A nanobody against the putative mRNA interferase YoeB

The nanobody covers a surface of the bacterial putative mRNA interferase YoeB where helices lie beside β-strands, presenting a mixture of nonpolar side chains, charged groups and exposed backbone. Every structure and binding effect described here is a computational prediction, not a measurement.

Target sequence: MNYTWEITNEAQLHFDFWSNSNNKSILRKIEKLVKEIDNSPRIGIGKPELLKRDLSGYWSRRINSEHRFVYHINDKDMIITIVSLRFHY

Starting nanobody sequence: QVQLVESGGGLVQPGGSLRLSCAASGISLIFKDAGWYRQAPGKQRELVARSTLSGSTDYADSVKGRFTISRDNDKSTVYLQMNSLKPEDTAVYYCNIQYIRRPGESGNESWGQGTQVTVSS

Folding the sequences together gives this model.
Amino acid sequence: MNYTWEITNEAQLHFDFWSNSNNKSILRKIEKLVKEIDNSPRIGIGKPELLKRDLSGYWSRRINSEHRFVYHINDKDMIITIVSLRFHY
Amino acid sequence: QVQLVESGGGLVQPGGSLRLSCAASGISLIFKDAGWYRQAPGKQRELVARSTLSGSTDYADSVKGRFTISRDNDKSTVYLQMNSLKPEDTAVYYCNIQYIRRPGESGNESWGQGTQVTVSS
């Protein structure tokens, strides 16, 4: 592990939604993405994409066709912040 | 509230093996660091093994090569496989879960009640 991980209140609510609905497929995908992002934050599975406009500076990975894993990378302090785990922009 | 329930402790001869389990009822282990700590009588609690949210592992020098931490996120369970046990491994073993933090905050953690491991001839 190279990064310290953080989660916003909104992303936590998104995760709680998936966890409480016991959606194992989405939960397993989130787990794979965390491992991939921690090792290679800008390349890998889930079609990593640097977002634009209101989300400029944020990265996105596909959870599925409807939902995205949106995160911010702070390489100076070695921090990754999860900002969204539902919907896409 | 999160409950952490350790099991698998007991009495074992030197050179034996035990497998500890920690069932983390009511939570997913995704986004959590999981660890095992131990405390022998009259000593401070010490880290034994940690599994990070990304799957990296860390071990105390005294147990490297003998103990293996693992987790099954689908079962919300953390394991400690203890091989080549020595009398010095005698302790109460505690499961620990560290929650992912919010930006600008310290993270929270949860502890189990512990399970006794005794290594004696």

The binder's CDR1 loop lies against the helices around target Phe15, CDR2 reaches target Trp5 and Asp38, and CDR3 follows the target strand from Trp5 to Ile7. Each mutation is made in the binder, and each variant is compared with its parent sequence, the best design up to that point.

Arg101Ser replaces a CDR3 arginine that packs against target Glu6, forms a salt bridge with it, and shares a backbone hydrogen bond with Ile7. Following this mutation, the binder is predicted to hold the target about as tightly as the parent sequence, which is retained. Serine keeps only the backbone bond, suggesting that the salt bridge adds little.

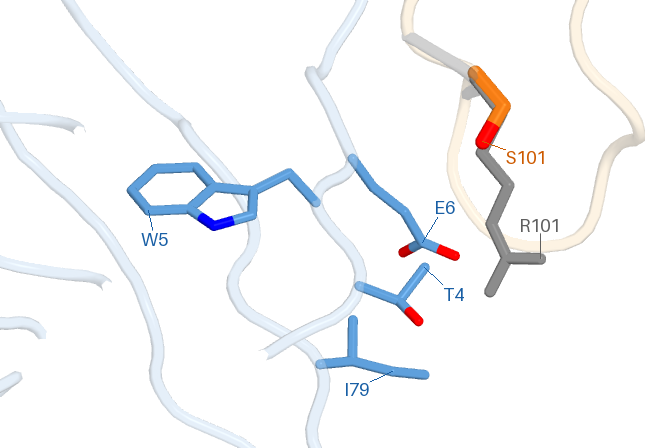
Arg101Ser, with the old side chain in gray, the new one in orange, and target Thr4, Trp5, Glu6 and Ile79 in blue. Only one of the repeated predictions is pictured each time, with dashes for its possible hydrogen bonds; some don't hold up in repeat predictions, and the text doesn't count them.

Ile100Asn changes the adjacent residue, which rests on target Trp5, Glu6 and Ile7. One would expect this variant to bind far more weakly than the parent sequence. It cannot be placed reliably on the target, perhaps because a polar amide is a poor cover for this largely nonpolar patch.

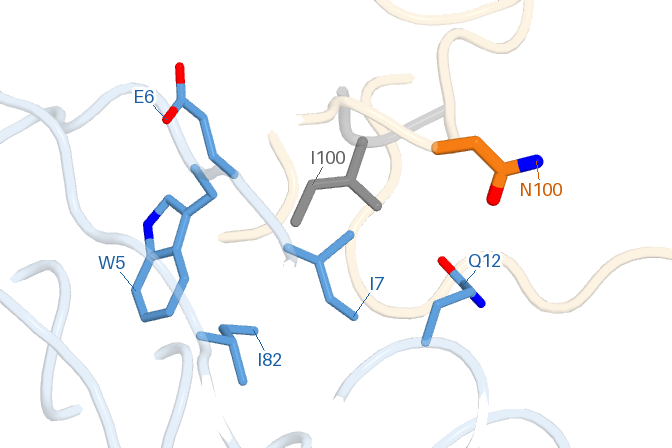
Ile100Asn beside target Trp5, Glu6, Ile7, Gln12 and Ile82.

Pro103Val replaces a CDR3 proline that touches target Glu6. Predicted affinity rises, and the variant becomes the parent sequence. Valine contacts target Glu6 and Thr8 and forms a backbone hydrogen bond with Ile7, while binder Arg102 loses its packing against Ile7, Thr8 and Asn9. Unlike proline, valine has a backbone NH and favors an extended chain, which may help the loop pair with the target strand.

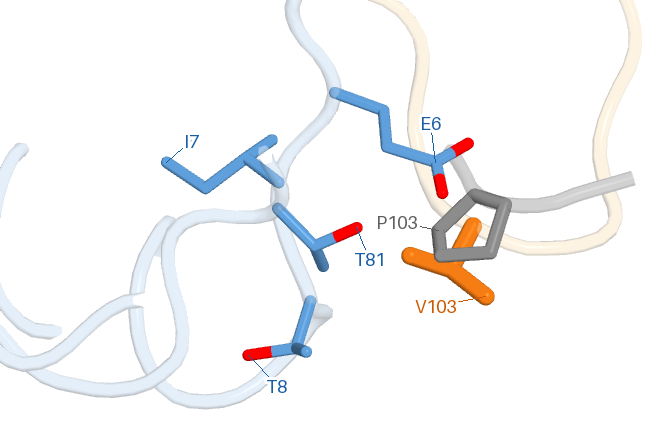
Pro103Val beside target Glu6, Ile7, Thr8 and Thr81.

Ile100Leu puts an isomer in place of the isoleucine on target Trp5, Glu6 and Ile7. With this mutation, the binder is predicted to bind less tightly. Leucine touches the same residues, and binder Leu53 gains contact with target Val34, so the contacts do not explain the loss. Isoleucine's β-branched shape may suit the strand better.

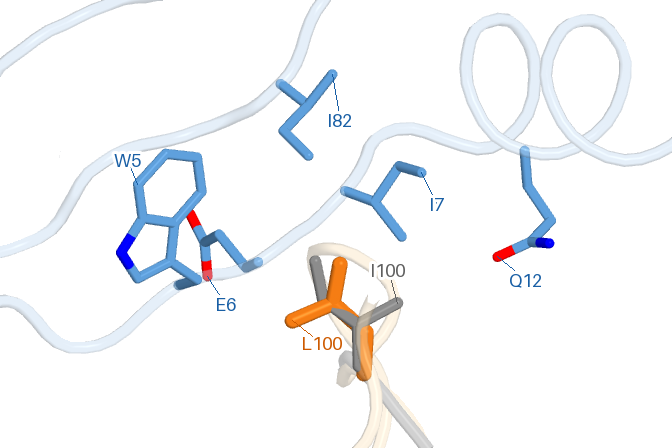
Ile100Leu with target Trp5, Glu6, Ile7, Gln12 and Ile82.

Ser28Leu enlarges a CDR1 residue lying against target Phe15. The variant is expected to bind far more weakly than the parent sequence. Leucine only grazes target Gln12, Phe15, Asp16 and Ser19, and the nanobody shifts. Binder Lys32 now reaches target Tyr3, Trp5 and Asp38, but binder Ile30 loses target Leu27 and Glu31, and binder Phe31 loses Ile7. The nonpolar bulk apparently unseats CDR1.

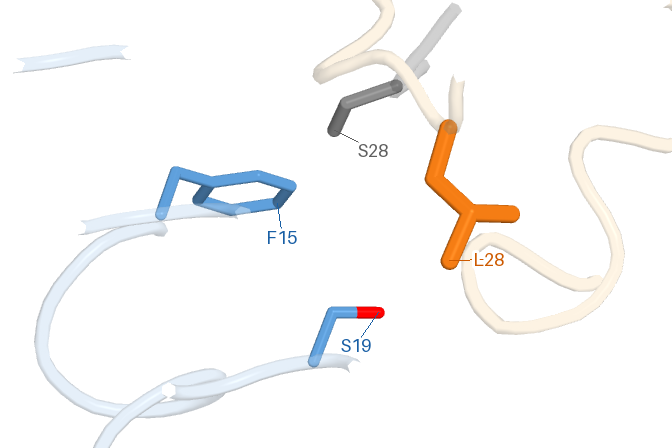
Ser28Leu near target Phe15 and Ser19, with the old binder superimposed on the new pose.

Ile100Glu introduces a charge where isoleucine covers target Trp5, Glu6 and Ile7. Computed affinity sinks far below that of the parent sequence. Glutamate keeps Ile7 and contacts target Gln12, forming a hydrogen bond there, but leaves Trp5 and Glu6, while binder Phe31 loses Ile7. The polar bond probably cannot repay the lost packing.

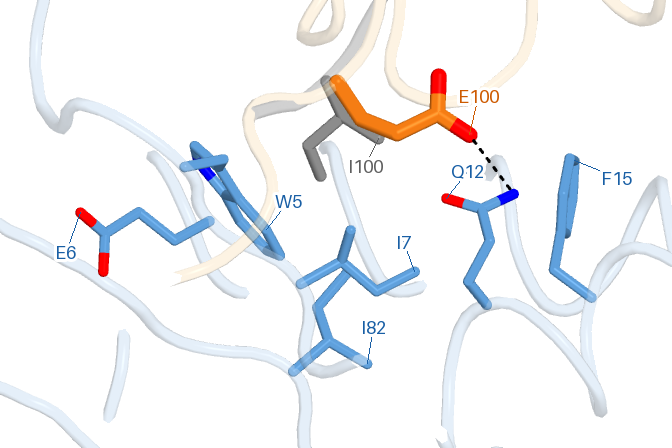
Ile100Glu among target Trp5, Glu6, Ile7, Gln12, Phe15 and Ile82.

Ser56Leu alters a CDR2 residue that just brushes target Asn2. After this mutation, modelled binding is about as tight as before, and the parent sequence stays. Leucine makes fuller contact with Asn2, but packing against a polar residue near the chain's end seems to be worth little.

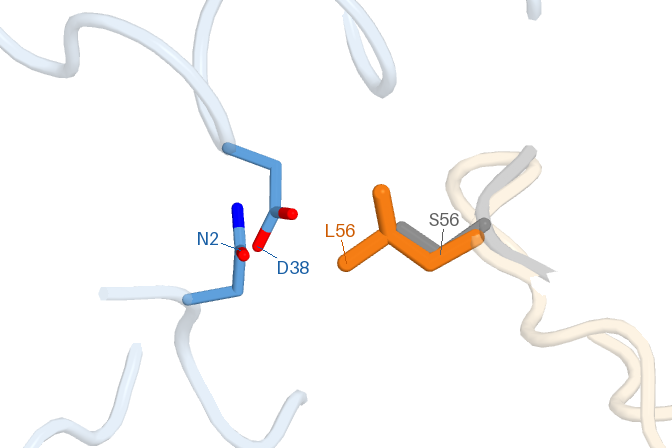
Ser56Leu near target Asn2 and Asp38.

Phe31Asn replaces the CDR1 ring that sits among target Ile7, Phe15, Ile30, Val34, Ile82 and Leu85. One would expect much weaker binding than with the parent sequence. No dependable bound arrangement emerges. A small amide would probably leave this hydrophobic pocket underfilled and find few hydrogen-bond partners within it.

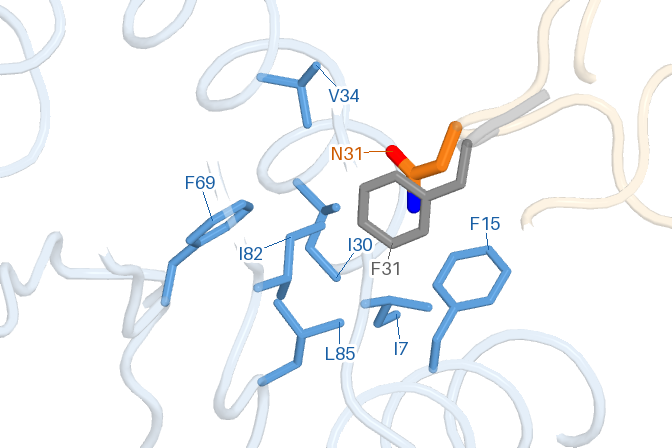
Phe31Asn, with the variant superimposed on the earlier design's pose, among target Ile7, Phe15, Ile30, Val34, Phe69, Ile82 and Leu85.

Ser28Asn exchanges the serine beside target Phe15 for another polar residue. Predicted affinity stays roughly level with that of the parent sequence, so serine is kept. Asparagine preserves the Phe15 contact, suggesting that this site accepts a modest polar group more readily than leucine.

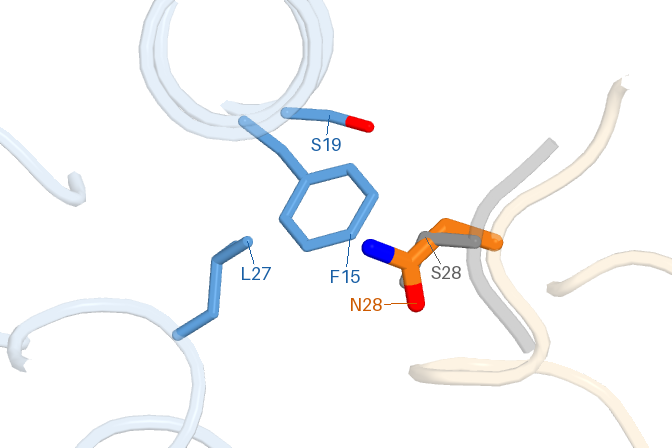
Ser28Asn near target Phe15, Ser19 and Leu27.

Gly55Pro replaces a CDR2 glycine in glancing contact with target Lys35. Following this mutation, the binder is predicted to bind far less tightly. Proline does pack against Lys35, so the contacts offer no explanation. Its ring may forbid a backbone conformation that glycine allows the loop.

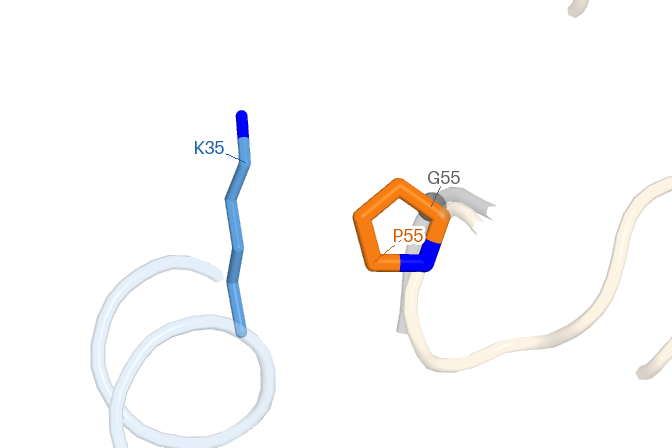
Gly55Pro beside target Lys35.

Ile100His substitutes an imidazole for the side chain on target Trp5, Glu6 and Ile7. This variant is expected to bind much more weakly than the parent sequence. Its position on the target is uncertain. Together with asparagine, leucine and glutamate, histidine points to a site that selects for both nonpolar character and shape.

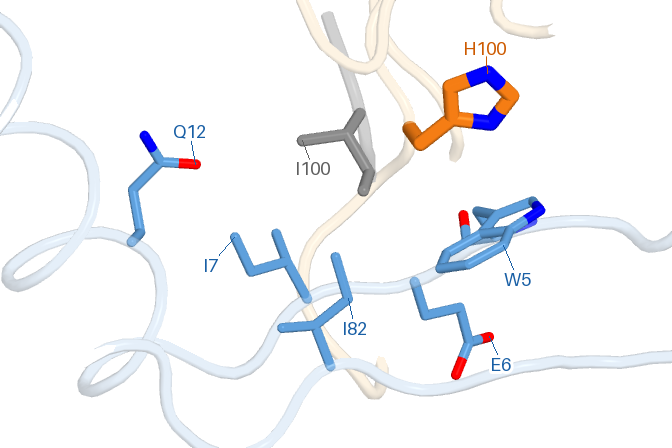
Ile100His with target Trp5, Glu6, Ile7, Gln12 and Ile82.

Arg101Trp replaces the arginine that pairs with target Glu6 and bonds through its backbone to Ile7. Modelled affinity falls far below that of the parent sequence, and no convincing complex is found. Since serine is tolerated here, the bulky, rigid indole is a likelier cause than the missing charge.

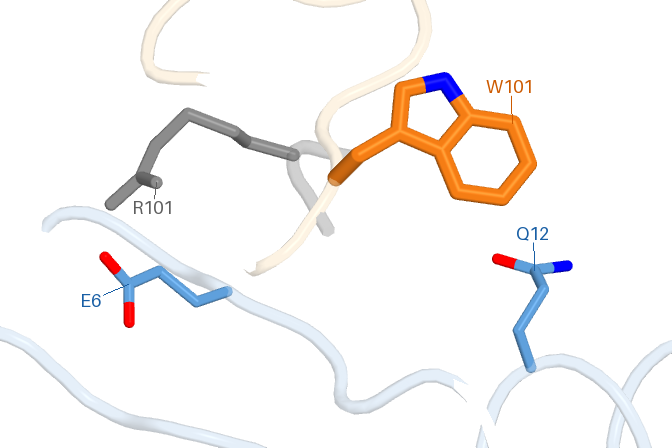
Arg101Trp near target Glu6 and Gln12.

Ile30Trp enlarges the binder's CDR1 isoleucine, which lies on target Phe15, Leu27 and Glu31. With this mutation, the binder is predicted to hold the target less tightly. Tryptophan keeps those partners and adds target Arg28, while binder Asp74 gains target Lys24. Binder Phe31, however, gains target Glu31 and loses Ile7, Ile82 and Leu85, suggesting that its larger neighbor draws it partly out of the pocket.

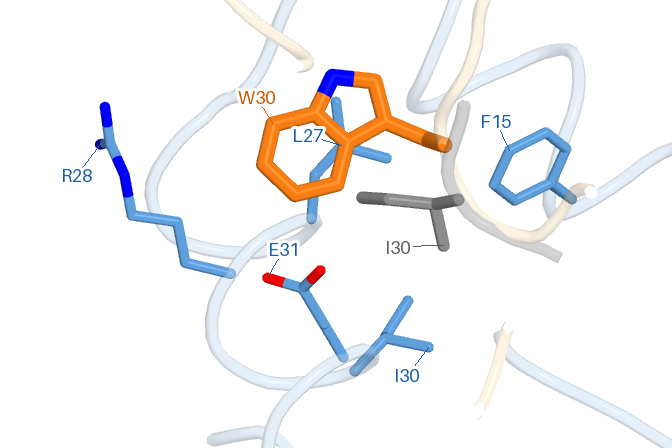
Binder mutation Ile30Trp with target Phe15, Leu27, Arg28, Ile30 and Glu31.

Phe31Leu puts an aliphatic group in place of the ring among target Ile7, Phe15, Ile30, Val34, Ile82 and Leu85. One would expect this variant to bind more tightly, and it becomes the parent sequence. Leucine contacts just target Phe15, Ile30 and Ile82. Binder Arg102 regains packing against target Asn9, and binder Ser28 loses Phe15. The reduced pocket contact does not itself explain the gain, but leucine may fit with less strain while keeping the hydrophobicity that asparagine lacks.

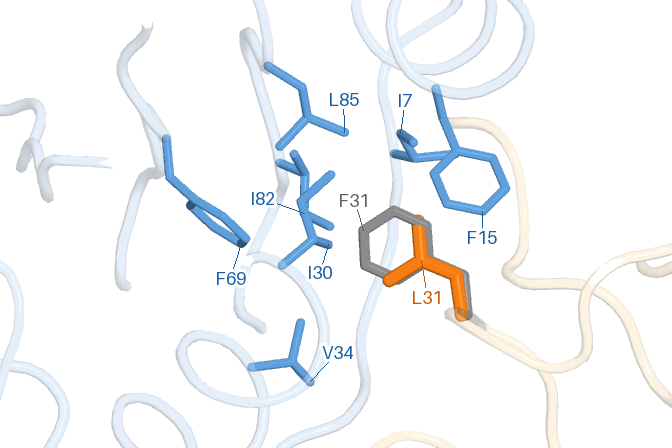
Phe31Leu among target Ile7, Phe15, Ile30, Val34, Phe69, Ile82 and Leu85.

Arg102Gln changes a CDR3 arginine that lies against target Asn9 and Gln12 and hydrogen-bonds to Asn9. Computed affinity remains about level, and the parent sequence is kept. Glutamine preserves the hydrogen bond and rests on target Ile7 and Gln12. Binder Ser56 gains a hydrogen bond to target Asn2, while binder Val103 loses Thr8. The positive charge appears dispensable.

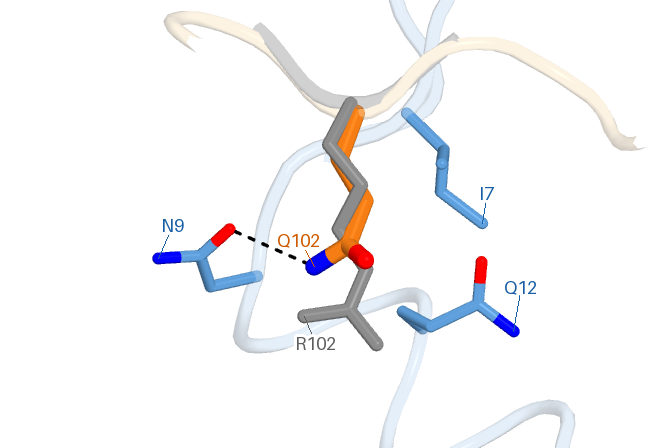
Arg102Gln beside target Ile7, Asn9 and Gln12.

Leu53Asp replaces the CDR2 leucine that leans on target Trp5. After this mutation, the binder is predicted to bind much less tightly. Aspartate loses Trp5 and only skims target Val34, probably because a short carboxylate favors water over these nonpolar neighbors.

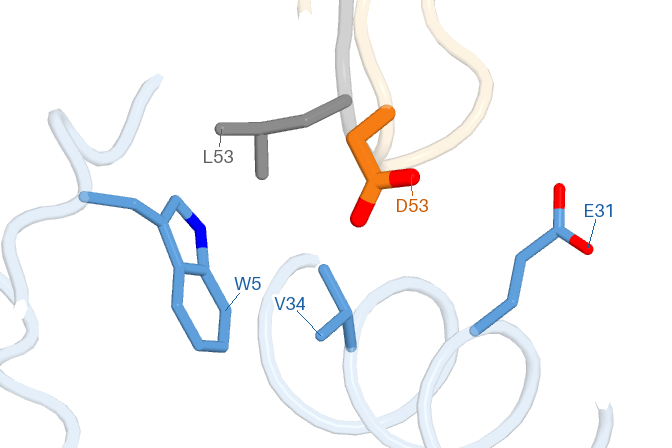
Leu53Asp near target Trp5, Glu31 and Val34.

Arg102Trp substitutes an indole for the side chain that bonds to target Asn9 and packs against Asn9 and Gln12. The variant is expected to bind far more weakly than the parent sequence. Tryptophan touches both residues but hydrogen-bonds to Gln12 instead, and binder Ser56 gains a hydrogen bond to target Asn2. Loss of the Asn9 bond, which glutamine preserves, or the ring's bulk may contribute, though the contacts change little for so large an effect.

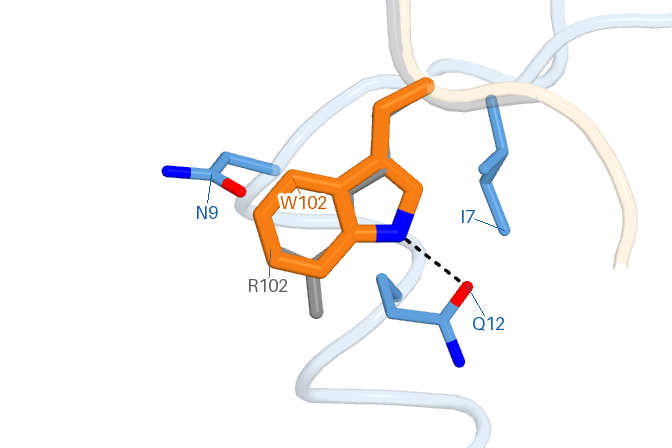
Arg102Trp beside target Ile7, Asn9 and Gln12.

The best design overall is Phe31Leu+Pro103Val, which has a confidently modelled interface and is predicted to bind far better than the starting nanobody.

Final sequence: QVQLVESGGGLVQPGGSLRLSCAASGISLILKDAGWYRQAPGKQRELVARSTLSGSTDYADSVKGRFTISRDNDKSTVYLQMNSLKPEDTAVYYCNIQYIRRVGESGNESWGQGTQVTVSS

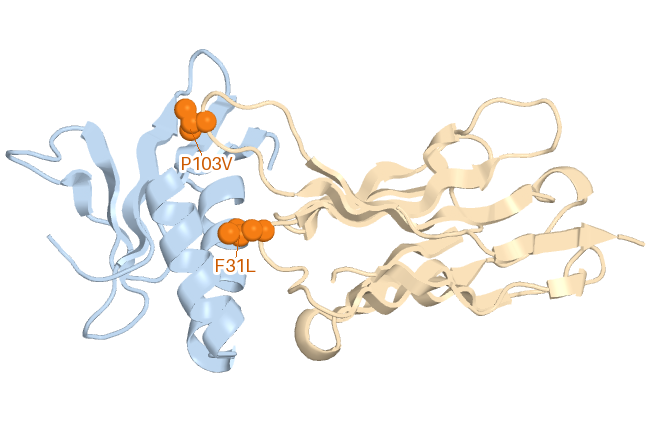
The whole final complex, with the target in pale blue, the binder in pale orange, and the side chains changed by Phe31Leu+Pro103Val as orange spheres.

The predictions favor a binder that meets YoeB's nonpolar surface with medium-sized aliphatic side chains. Binder Leu31 occupies the pocket at target Phe15, Ile30 and Ile82, binder Ile30 lies on target Phe15 and Leu27, and binder Leu53 covers Trp5. Binder Ile100 fits the target strand from Trp5 to Ile7, where even leucine is a poorer substitute.

They also favor backbone pairing with target Ile7 through binder positions 101 and 103, with arginine or serine at the first and valine over proline at the second. Binder position 102 suits a flexible polar side chain that can bond to target Asn9. Binder Ser54, Asn73 and Asp74 make polar contacts with target Asp38, Glu31 and Arg28, respectively, though their importance is untested.

In the binder, the predictions argue against polar or charged residues at 31, 53 and 100, tryptophan at 30, 101 and 102, leucine at 28, and proline at 55. On this surface, a well-fitting side chain appears to matter more than one that touches many neighbors.